# Reshaping a nanobody against holo-[acyl-carrier-protein] synthase

Our target is holo-[acyl-carrier-protein] synthase from Alphaproteobacteria, an enzyme that attaches the phosphopantetheine arm to acyl carrier protein.

Here is the target sequence, which may represent a single domain: MILGIGQDVCDATRIRSTINRFGARFTHRIYTQNERNKCEARRNKVDCYARRFAAKEACSKALGVGFRKGVFFKDIEVVNISTGKPTLKLSGGALLRLQSLCPSGLNPSIELSITDDRRLAFAIVIVSGIEKSFS

And here is our starting binder, a nanobody of 118 residues: EVQLVESGGGLVQPGGSLRLSCAASDYTLRLDAMGWYRQAPGKGREFVAAITLGGITKYADSVKGRFTISRDNSKNTVYLQMNSLRAEDTAVYYCAAISFAGGLTWYWGQGTQVTVSS

A model of the two together, with the target as the first chain:
């Protein structure tokens, strides 16, 4: 059962301009330490940040609240699972929102897809209710 | 296998209080959030309250001001202090937890009955 969907397009040139203007004040406000460590190690740092920005925006839309009511950018972290696939780790207000969306008998799950085309990063996030698995 | 074990349910008169507890069997597992849901007879399971590892809380509107959630991170235990209980609070209360330690994993307790009756 789909509980929410969100998508976003992030122009990497806008991310570059914002980083040039605000530097660490922007990156420390928007990205987790793990995300900054990963992006700063990349040859194209700005694309790494743009992909994560799009993912965070898409997730906030999928949760149905945006960046309001205690949901912050750093509450939505892009991480890789063991297969290398990007996914999301939620904390703070974003996690509480996900937890509160659970319909009867279902567990929330979250899926992320990111792609790039030239300077644009595209992200889609789907929040689903899945039948409770056996413990 | 992580198990959540609830306690503290029972029979109470309207206006009374109860304190629910829920402990995870594995103290070392990172539980990014813990919380409570409830299910009244013939109704769907509804959110009651949740608390993150960092202490941020959320409450259902129906319980704000009457219920207080807290957690002891060293014991992986969550508590629900329920005050000013009403007949409509009668339900099975389920503990729930979320972990991202090995990908998104959702845990449920078996539930504890709370009955508010004169």
């Amino acid at each position: 059962m789909i509980l929410g969907i969100g998508q976003d397009v992030c122009d990497a040139t806008r991310i570059r301009s914002t980083i040039n203007r605000f530097g660490a004040r922007f990156t420390h406000r928007i990205y987790t330490q793990n995300e900054r460590n990963k992006c700063e190690a990349r040859r194209n740092k700005v694309d790494c940040y743009a992909r994560r920005f799009a993912a965070k925006e898409a997730c906030s839309k999928a949760l149905g609240v945006g960046f309001r009511k205690g949901v912050f950018f750093k509450d939505i972290e892009v991480v890789n699972i063991s297969t290398g696939k990007p996914t999301l780790k939620l904390s703070g207000g974003a996690l509480l929102r996900l937890q509160s969306l659970c319909p009867s008998g279902l567990n929330p799950s979250i899926e992320l897809s990111i792609t790039d085309d030239r300077r644009l990063a595209f992200a889609i996030v789907i929040v689903s209710g899945i039948e409770k698995s056996f413990s | 296998e992580v198990q959540l074990v609830e306690s503290g349910g029972g029979l109470v008169q309207p206006g009374g209080s109860l304190r629910l507890s829920c402990a995870a069997s594995d103290y070392t597992l990172r539980l990014d959030a813990m919380g409570w849901y409830r299910q009244a007879p013939g109704k769907g399971r509804e959110f009651v309250a949740a608390i993150t590892l960092g202490g941020i809380t959320k409450y259902a509107d129906s319980v704000k001001g009457r219920f207080t959630i807290s957690r002891d991170n060293s014991k992986n235990t969550v508590y629900l202090q329920m005050n000013s209980l009403r007949a409509e609070d009668t339900a099975v209360y389920y503990c729930a937890a979320i972990s991202f330690a090995g990908g998104l994993t959702w845990y449920w307790g078996q539930g504890t009955q709370v009955t508010v009756s004169s």

We number each chain sequentially, without an antibody numbering scheme. The site on the target centers on a helix carrying Leu95, Leu96, Gln99 and Ser100. Nearby are strands bearing Lys89, Leu90 and Asn107 through Ile110, and loops bearing Gly92, Cys102 and Ser104. The nanobody meets this surface with its framework and its three binding loops, CDR1, CDR2 and CDR3.

All the structures here come from modelling, and every effect on binding is a prediction from scoring those models, not a measurement. Each replacement is made in the binder, and each variant is compared with the parent, the best design up to that point.

## 1. Ile51Phe

We begin in CDR2, where Ile51 only grazes the target's Leu96, and put in phenylalanine. This variant is predicted to bind far worse, and the model cannot place it reliably. So slight a contact hardly explains the loss. Position 51 usually faces into a nanobody's core, so a rigid ring may disturb the loop's support.

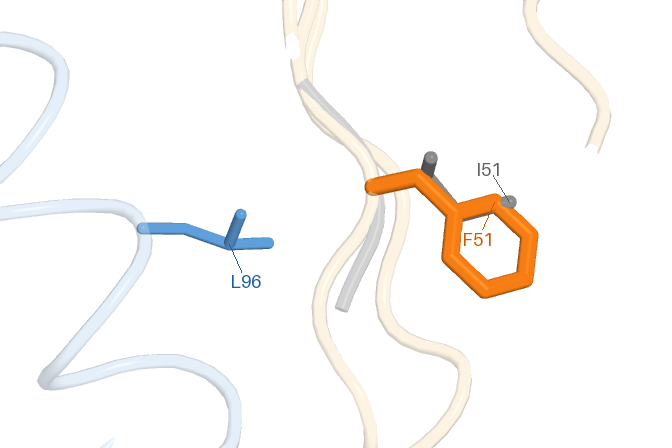
Ile51Phe is overlaid on the parent's pose near the target's Leu96, with the old side chain gray, the new one orange and target residues blue. Each close-up shows one of several predicted models, with close polar atoms joined by dashes; some don't hold up in repeat predictions, and the text doesn't count them.

## 2. Phe100Trp

In CDR3, Phe100 rests against the target's Lys89, Leu90 and Leu95. We enlarge it to tryptophan. The predicted effect is negative, and no dependable pose emerges. Both residues are aromatic, but this largely hydrophobic patch may fit a phenyl ring more closely than the wider indole.

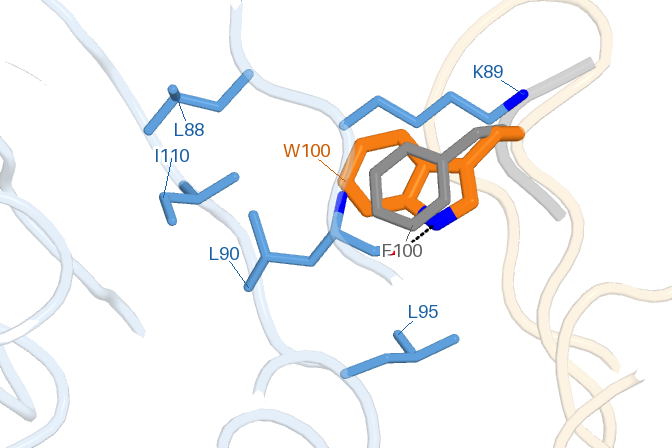
Phe100Trp is shown with the target's Leu88, Lys89, Leu90, Leu95 and Ile110.

## 3. Ala50Leu

Ala50, in CDR2, just reaches the target's Leu96 and Gln99. Replacing it with leucine is predicted to impair binding severely, and the arrangement of the complex becomes uncertain. A light contact need not mean spare room: the helix probably passes too close for a longer side chain.

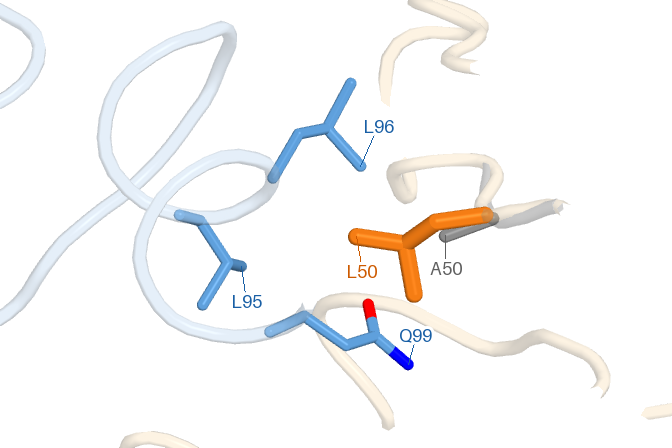
Ala50Leu is laid onto the parent's pose beside the target's Leu95, Leu96 and Gln99.

## 4. Ile56Met and Phe100Gly

Now we pair two replacements. Ile56 in CDR2, which leans on the target's Leu96, becomes methionine, while Phe100 gives up the ring that covers the target's Lys89, Leu90 and Leu95. By the score, the pair is far inferior, and it has no trustworthy pose. Losing so much hydrophobic surface at position 100 is a plausible cause, but we cannot separate it from the methionine.

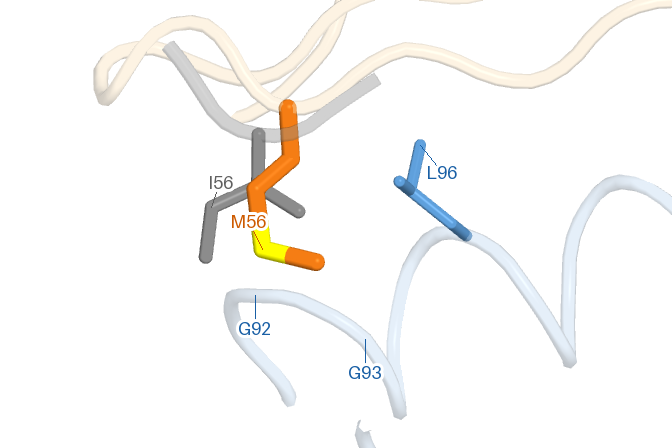
Ile56Met is shown near the target's Gly92, Gly93 and Leu96.

## 5. Asp32Thr and Leu104Phe

Asp32 in CDR1 brushes the target's Lys89 and Leu95, and Leu104 in CDR3 lies against the target's Ser109. We make them threonine and phenylalanine. Predicted binding is essentially unchanged, so we keep the parent.

The pose, however, is different. Thr32 now touches the target's Ile126. Phe104 contacts the target's Glu111, Ser113 and Ile126, and its backbone hydrogen-bonds to that serine. A similar result can therefore hide a different interface, and it does not show that either replacement suits the original one.

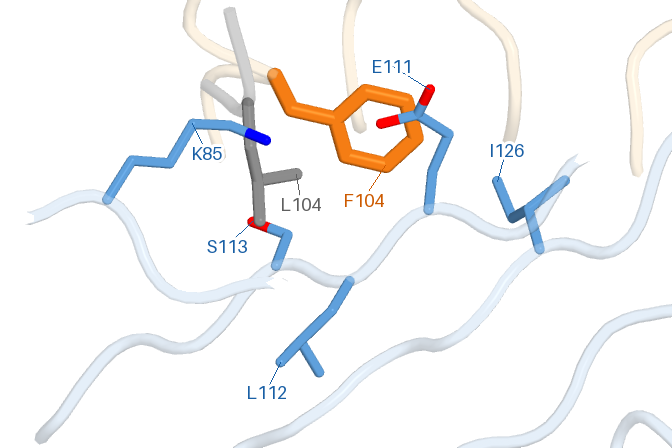
Leu104Phe is shown with the parent laid onto the variant's pose, among the target's Lys85, Glu111, Leu112, Ser113 and Ile126.

## 6. Gly35Lys

At the end of CDR1, Gly35 makes only faint contact with the target's Gln99. With lysine here, the nanobody is predicted to bind worse, and its placement is unresolved. The likely difficulty is fitting a long, charged side chain where there was none, close against the helix.

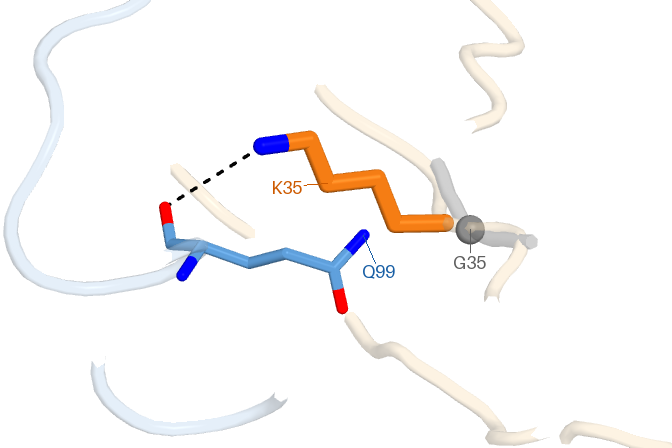
Gly35Lys is shown next to the target's Gln99.

## 7. Leu104Phe

Here we replace Leu104, the neighbor of the target's Ser109, with phenylalanine alone. The predicted effect is strongly negative, with no credible pose. Compare variant 5, where the same ring accompanies Thr32 and lies elsewhere. The threonine evidently changes how the model accommodates it, and neither variant suggests that the ring suits leucine's original place.

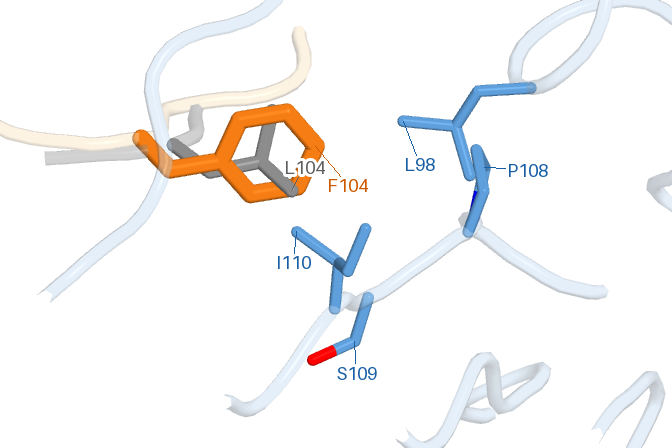
Leu104Phe is shown with the target's Leu98, Pro108, Ser109 and Ile110.

## 8. Arg30Asp and Ile51Leu

Arg30 in CDR1 sits near the target's Lys89, a positive charge beside another. We reverse it to aspartate and also turn Ile51, at the fringe of the target's Leu96, into leucine. Together they are predicted to impair binding greatly, and the model settles on no reliable complex. Charge reversal looks attractive on paper, yet any benefit could be masked by again losing the isoleucine. This pair cannot tell us.

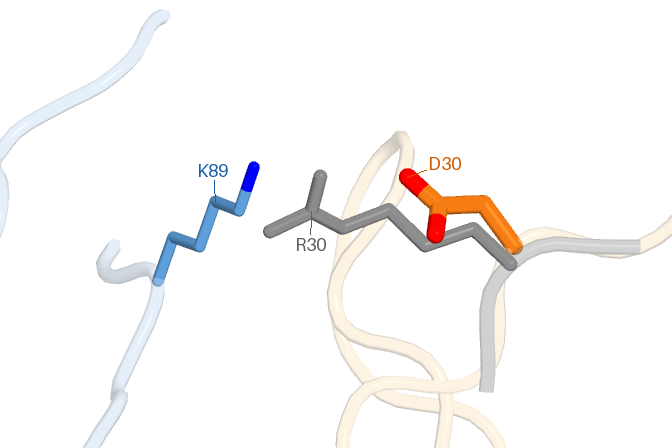
Arg30Asp is overlaid on the parent's pose near the target's Lys89.

## 9. Ile56Gly

We return to Ile56, which lies against the target's Leu96, and remove its side chain. This is predicted to improve binding, and the variant becomes the parent.

Gly56 keeps only a trace of the contact with that leucine. The gains appear in the framework, where Phe47 now meets the target's Gln99 and Trp108 meets the target's Cys102. Less bulk, or a more flexible CDR2 backbone, may let the whole binding face settle more closely.

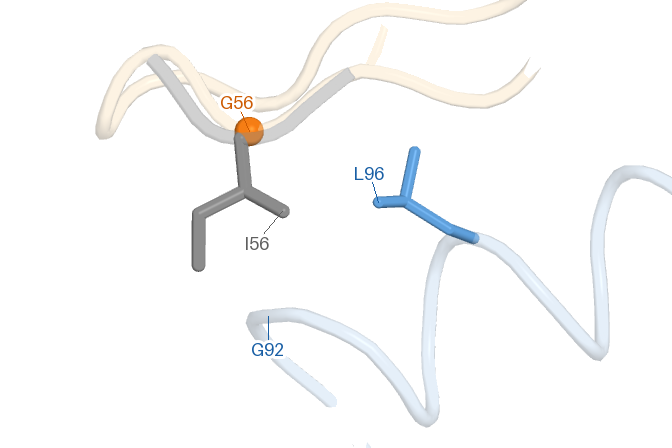
Ile56Gly is shown near the target's Gly92 and Leu96.

## 10. Ala50Glu

In this parent, Ala50 sits against the target's Gln99. We try glutamate. The variant is inferior by the score, and it adopts another pose, in which Glu50 forms a salt bridge with the target's Arg21, outside the original site. As with leucine, the larger side chain probably does not fit against the helix, and the new charge pair does not make up for it.

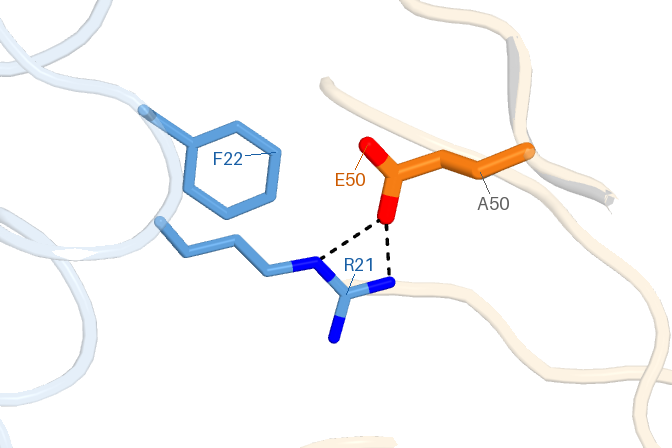
Ala50Glu is shown with the parent laid onto the variant's pose, beside the target's Arg21 and Phe22.

## 11. Lys58Leu and Ile98Val

Lys58 in CDR2 contacts the target's Leu96 and Ser100, while Ile98 in CDR3 contacts the target's Leu95 and Gln99. We shorten both, to leucine and valine. The nanobody is predicted to bind better, so we carry both forward.

On the target, Leu58 retains Leu96 and Val98 retains Gln99, each releasing its other partner. The binder's Trp106 also trades contact with the target's Cys102 for the target's Leu98. Leucine offers an uncharged partner for a hydrophobic spot, and valine may ease crowding, but the credit belongs to the pair.

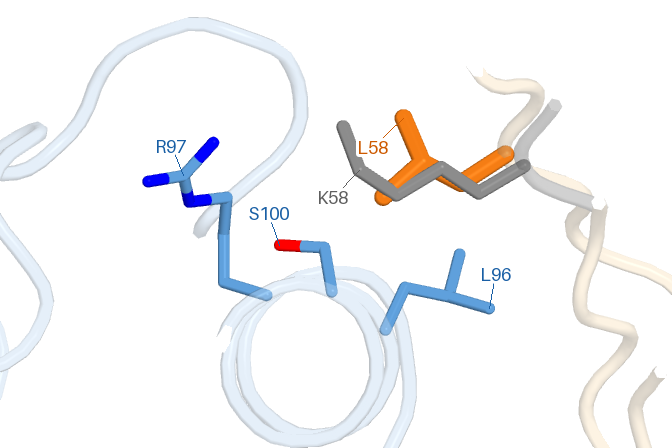
Lys58Leu is shown with the target's Leu96, Arg97 and Ser100.

## 12. Ala33Asp and Leu104Ile

Ala33 in CDR1 touches the target's Leu95, and Leu104 still rests on the target's Ser109. They become aspartate and isoleucine. The predicted effect is sharply negative, leaving no pose we can rely on. A carboxylate pressed against leucine would be costly to strip of water, and isoleucine branches closer to the backbone than leucine does. Either could contribute.

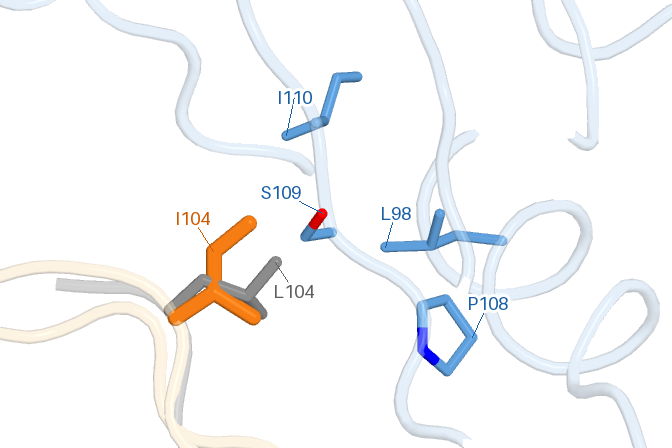
Leu104Ile is laid onto the parent's pose near the target's Leu98, Pro108, Ser109 and Ile110.

## 13. Leu58Tyr and Phe100Leu

Next we add one ring and remove another. Leu58, against the target's Leu96, becomes tyrosine, and Phe100, over the target's Lys89, Leu90 and Leu95, becomes leucine. This variant is predicted to bind much worse, and its docking is uncertain. Tyrosine may crowd the helix, or leucine may cover too little of the patch. We cannot apportion the loss, although every variant lacking Phe100 has fared poorly.

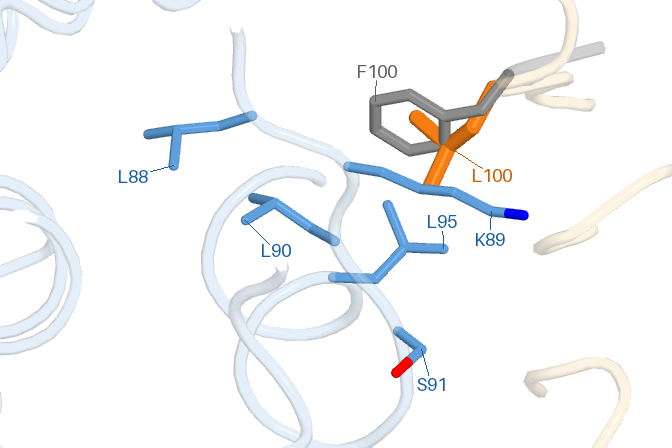
Phe100Leu is overlaid on the parent's pose with the target's Leu88, Lys89, Leu90, Ser91 and Leu95.

## 14. Asp32Gly

Asp32 now makes just a glancing contact with the target's Leu95. Changing it to glycine is predicted to impair binding markedly, and no convincing pose results. The contacts do not explain this. Perhaps the aspartate helps hold CDR1 in shape, or offsets nearby positive charge.

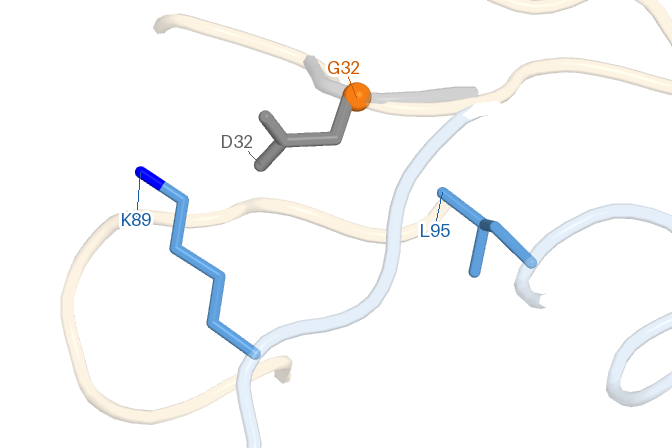
Asp32Gly is laid onto the parent's pose near the target's Lys89 and Leu95.

## 15. Ala50Val

We revisit Ala50, against the target's Gln99, with valine. By the score, it is far inferior. The nanobody shifts to a different pose, where Val50 merely skims the target's Ile5 and Ile124. Leucine, glutamate and valine have all lost the original arrangement, which suggests that size is the constraint here.

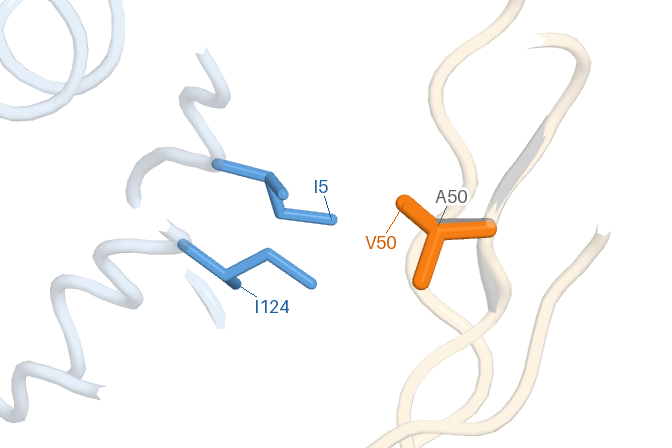
Ala50Val is shown with the parent laid onto the variant's pose, near the target's Ile5 and Ile124.

## 16. Ala33Gly

Ala33 presents its methyl group to the target's Leu95, and we take that group away. The predicted effect is positive, giving us a new parent.

Gly33 only lightly touches the target's Leu95 and Gln99. However, the backbone of the binder's Met34 gains a hydrogen bond to the same glutamine, and Thr52 in CDR2 now reaches the target's Leu95. The methyl may have held the helix slightly away, which would also fit the poor showing of the variant containing Asp33.

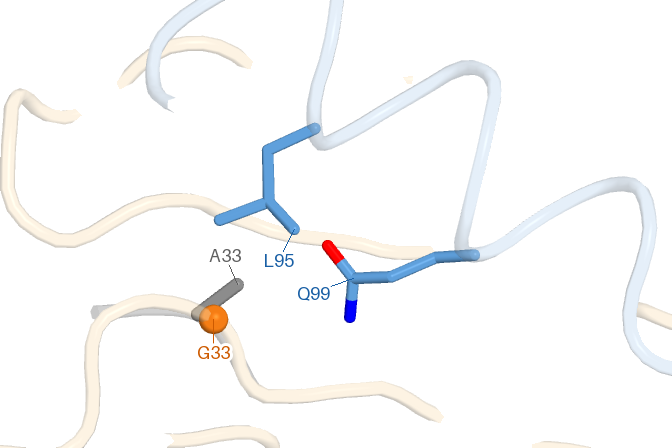
Ala33Gly is shown beside the target's Leu95 and Gln99.

## 17. Asp32Val

In this parent, Asp32 lies just within reach of the target's Lys89 and Leu95. We substitute valine. The variant is predicted to bind far worse and cannot be positioned with any certainty. Again the sparse contacts offer little explanation. Since glycine and valine both do badly, and threonine appears only in a different pose, the original arrangement may depend on aspartate's charge or its shaping of the loop.

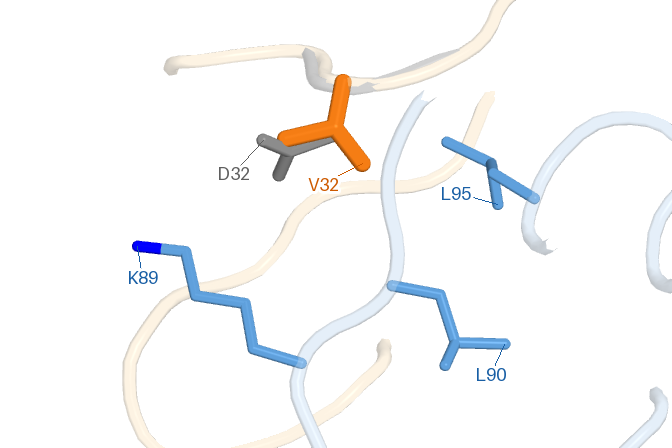
Asp32Val is overlaid on the parent's pose with the target's Lys89, Leu90 and Leu95.

## What this target wants

The best design is variant 16, which combines Ala33Gly, Ile56Gly, Lys58Leu and Ile98Val. It is predicted to bind far better than the starting nanobody, with a well-defined modelled interface.

Here is its sequence: EVQLVESGGGLVQPGGSLRLSCAASDYTLRLDGMGWYRQAPGKGREFVAAITLGGGTLYADSVKGRFTISRDNSKNTVYLQMNSLRAEDTAVYYCAAVSFAGGLTWYWGQGTQVTVSS

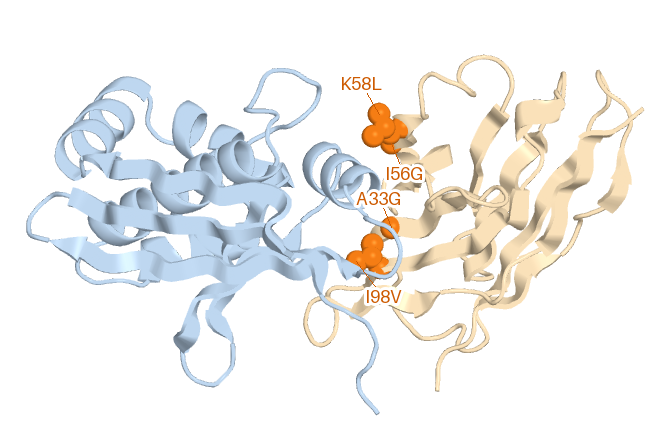
The whole final complex is shown with the target pale blue, the binder pale orange and the side chains that differ from the start as orange spheres.

The predictions favor a binder that lies low against the helix. That means glycine at binder positions 33 and 56, alanine at 50, glycine over lysine at 35, and Leu58 together with Val98. The binder's Thr52 covers the target's Gly92, Leu95 and Leu96, while the Met34 backbone and Tyr37 hydrogen-bond with the target's Gln99.

Around that compact center, the models favor keeping the hydrophobic side chains of CDR3: Phe100 on the target's Lys89, Leu90 and Leu95, and Leu104 on the target's Ser109 and Ile110. The binder's Trp106 spans the target's Leu98, Gln99, Asn107 and Pro108. In the framework, Phe47 meets the helix, and Trp108 and the Arg45 backbone hydrogen-bond to the target's Asn107 and Ser104, respectively. These last residues are never varied, so their importance is inferred from contacts alone.

The predictions argue against added bulk or charge at binder positions 35 and 50, larger rings at 100 and 104, and replacing Asp32 or Ile51 simply because they hardly touch the target. What they reward is a close fit along the helix, with every retained replacement making a side chain smaller.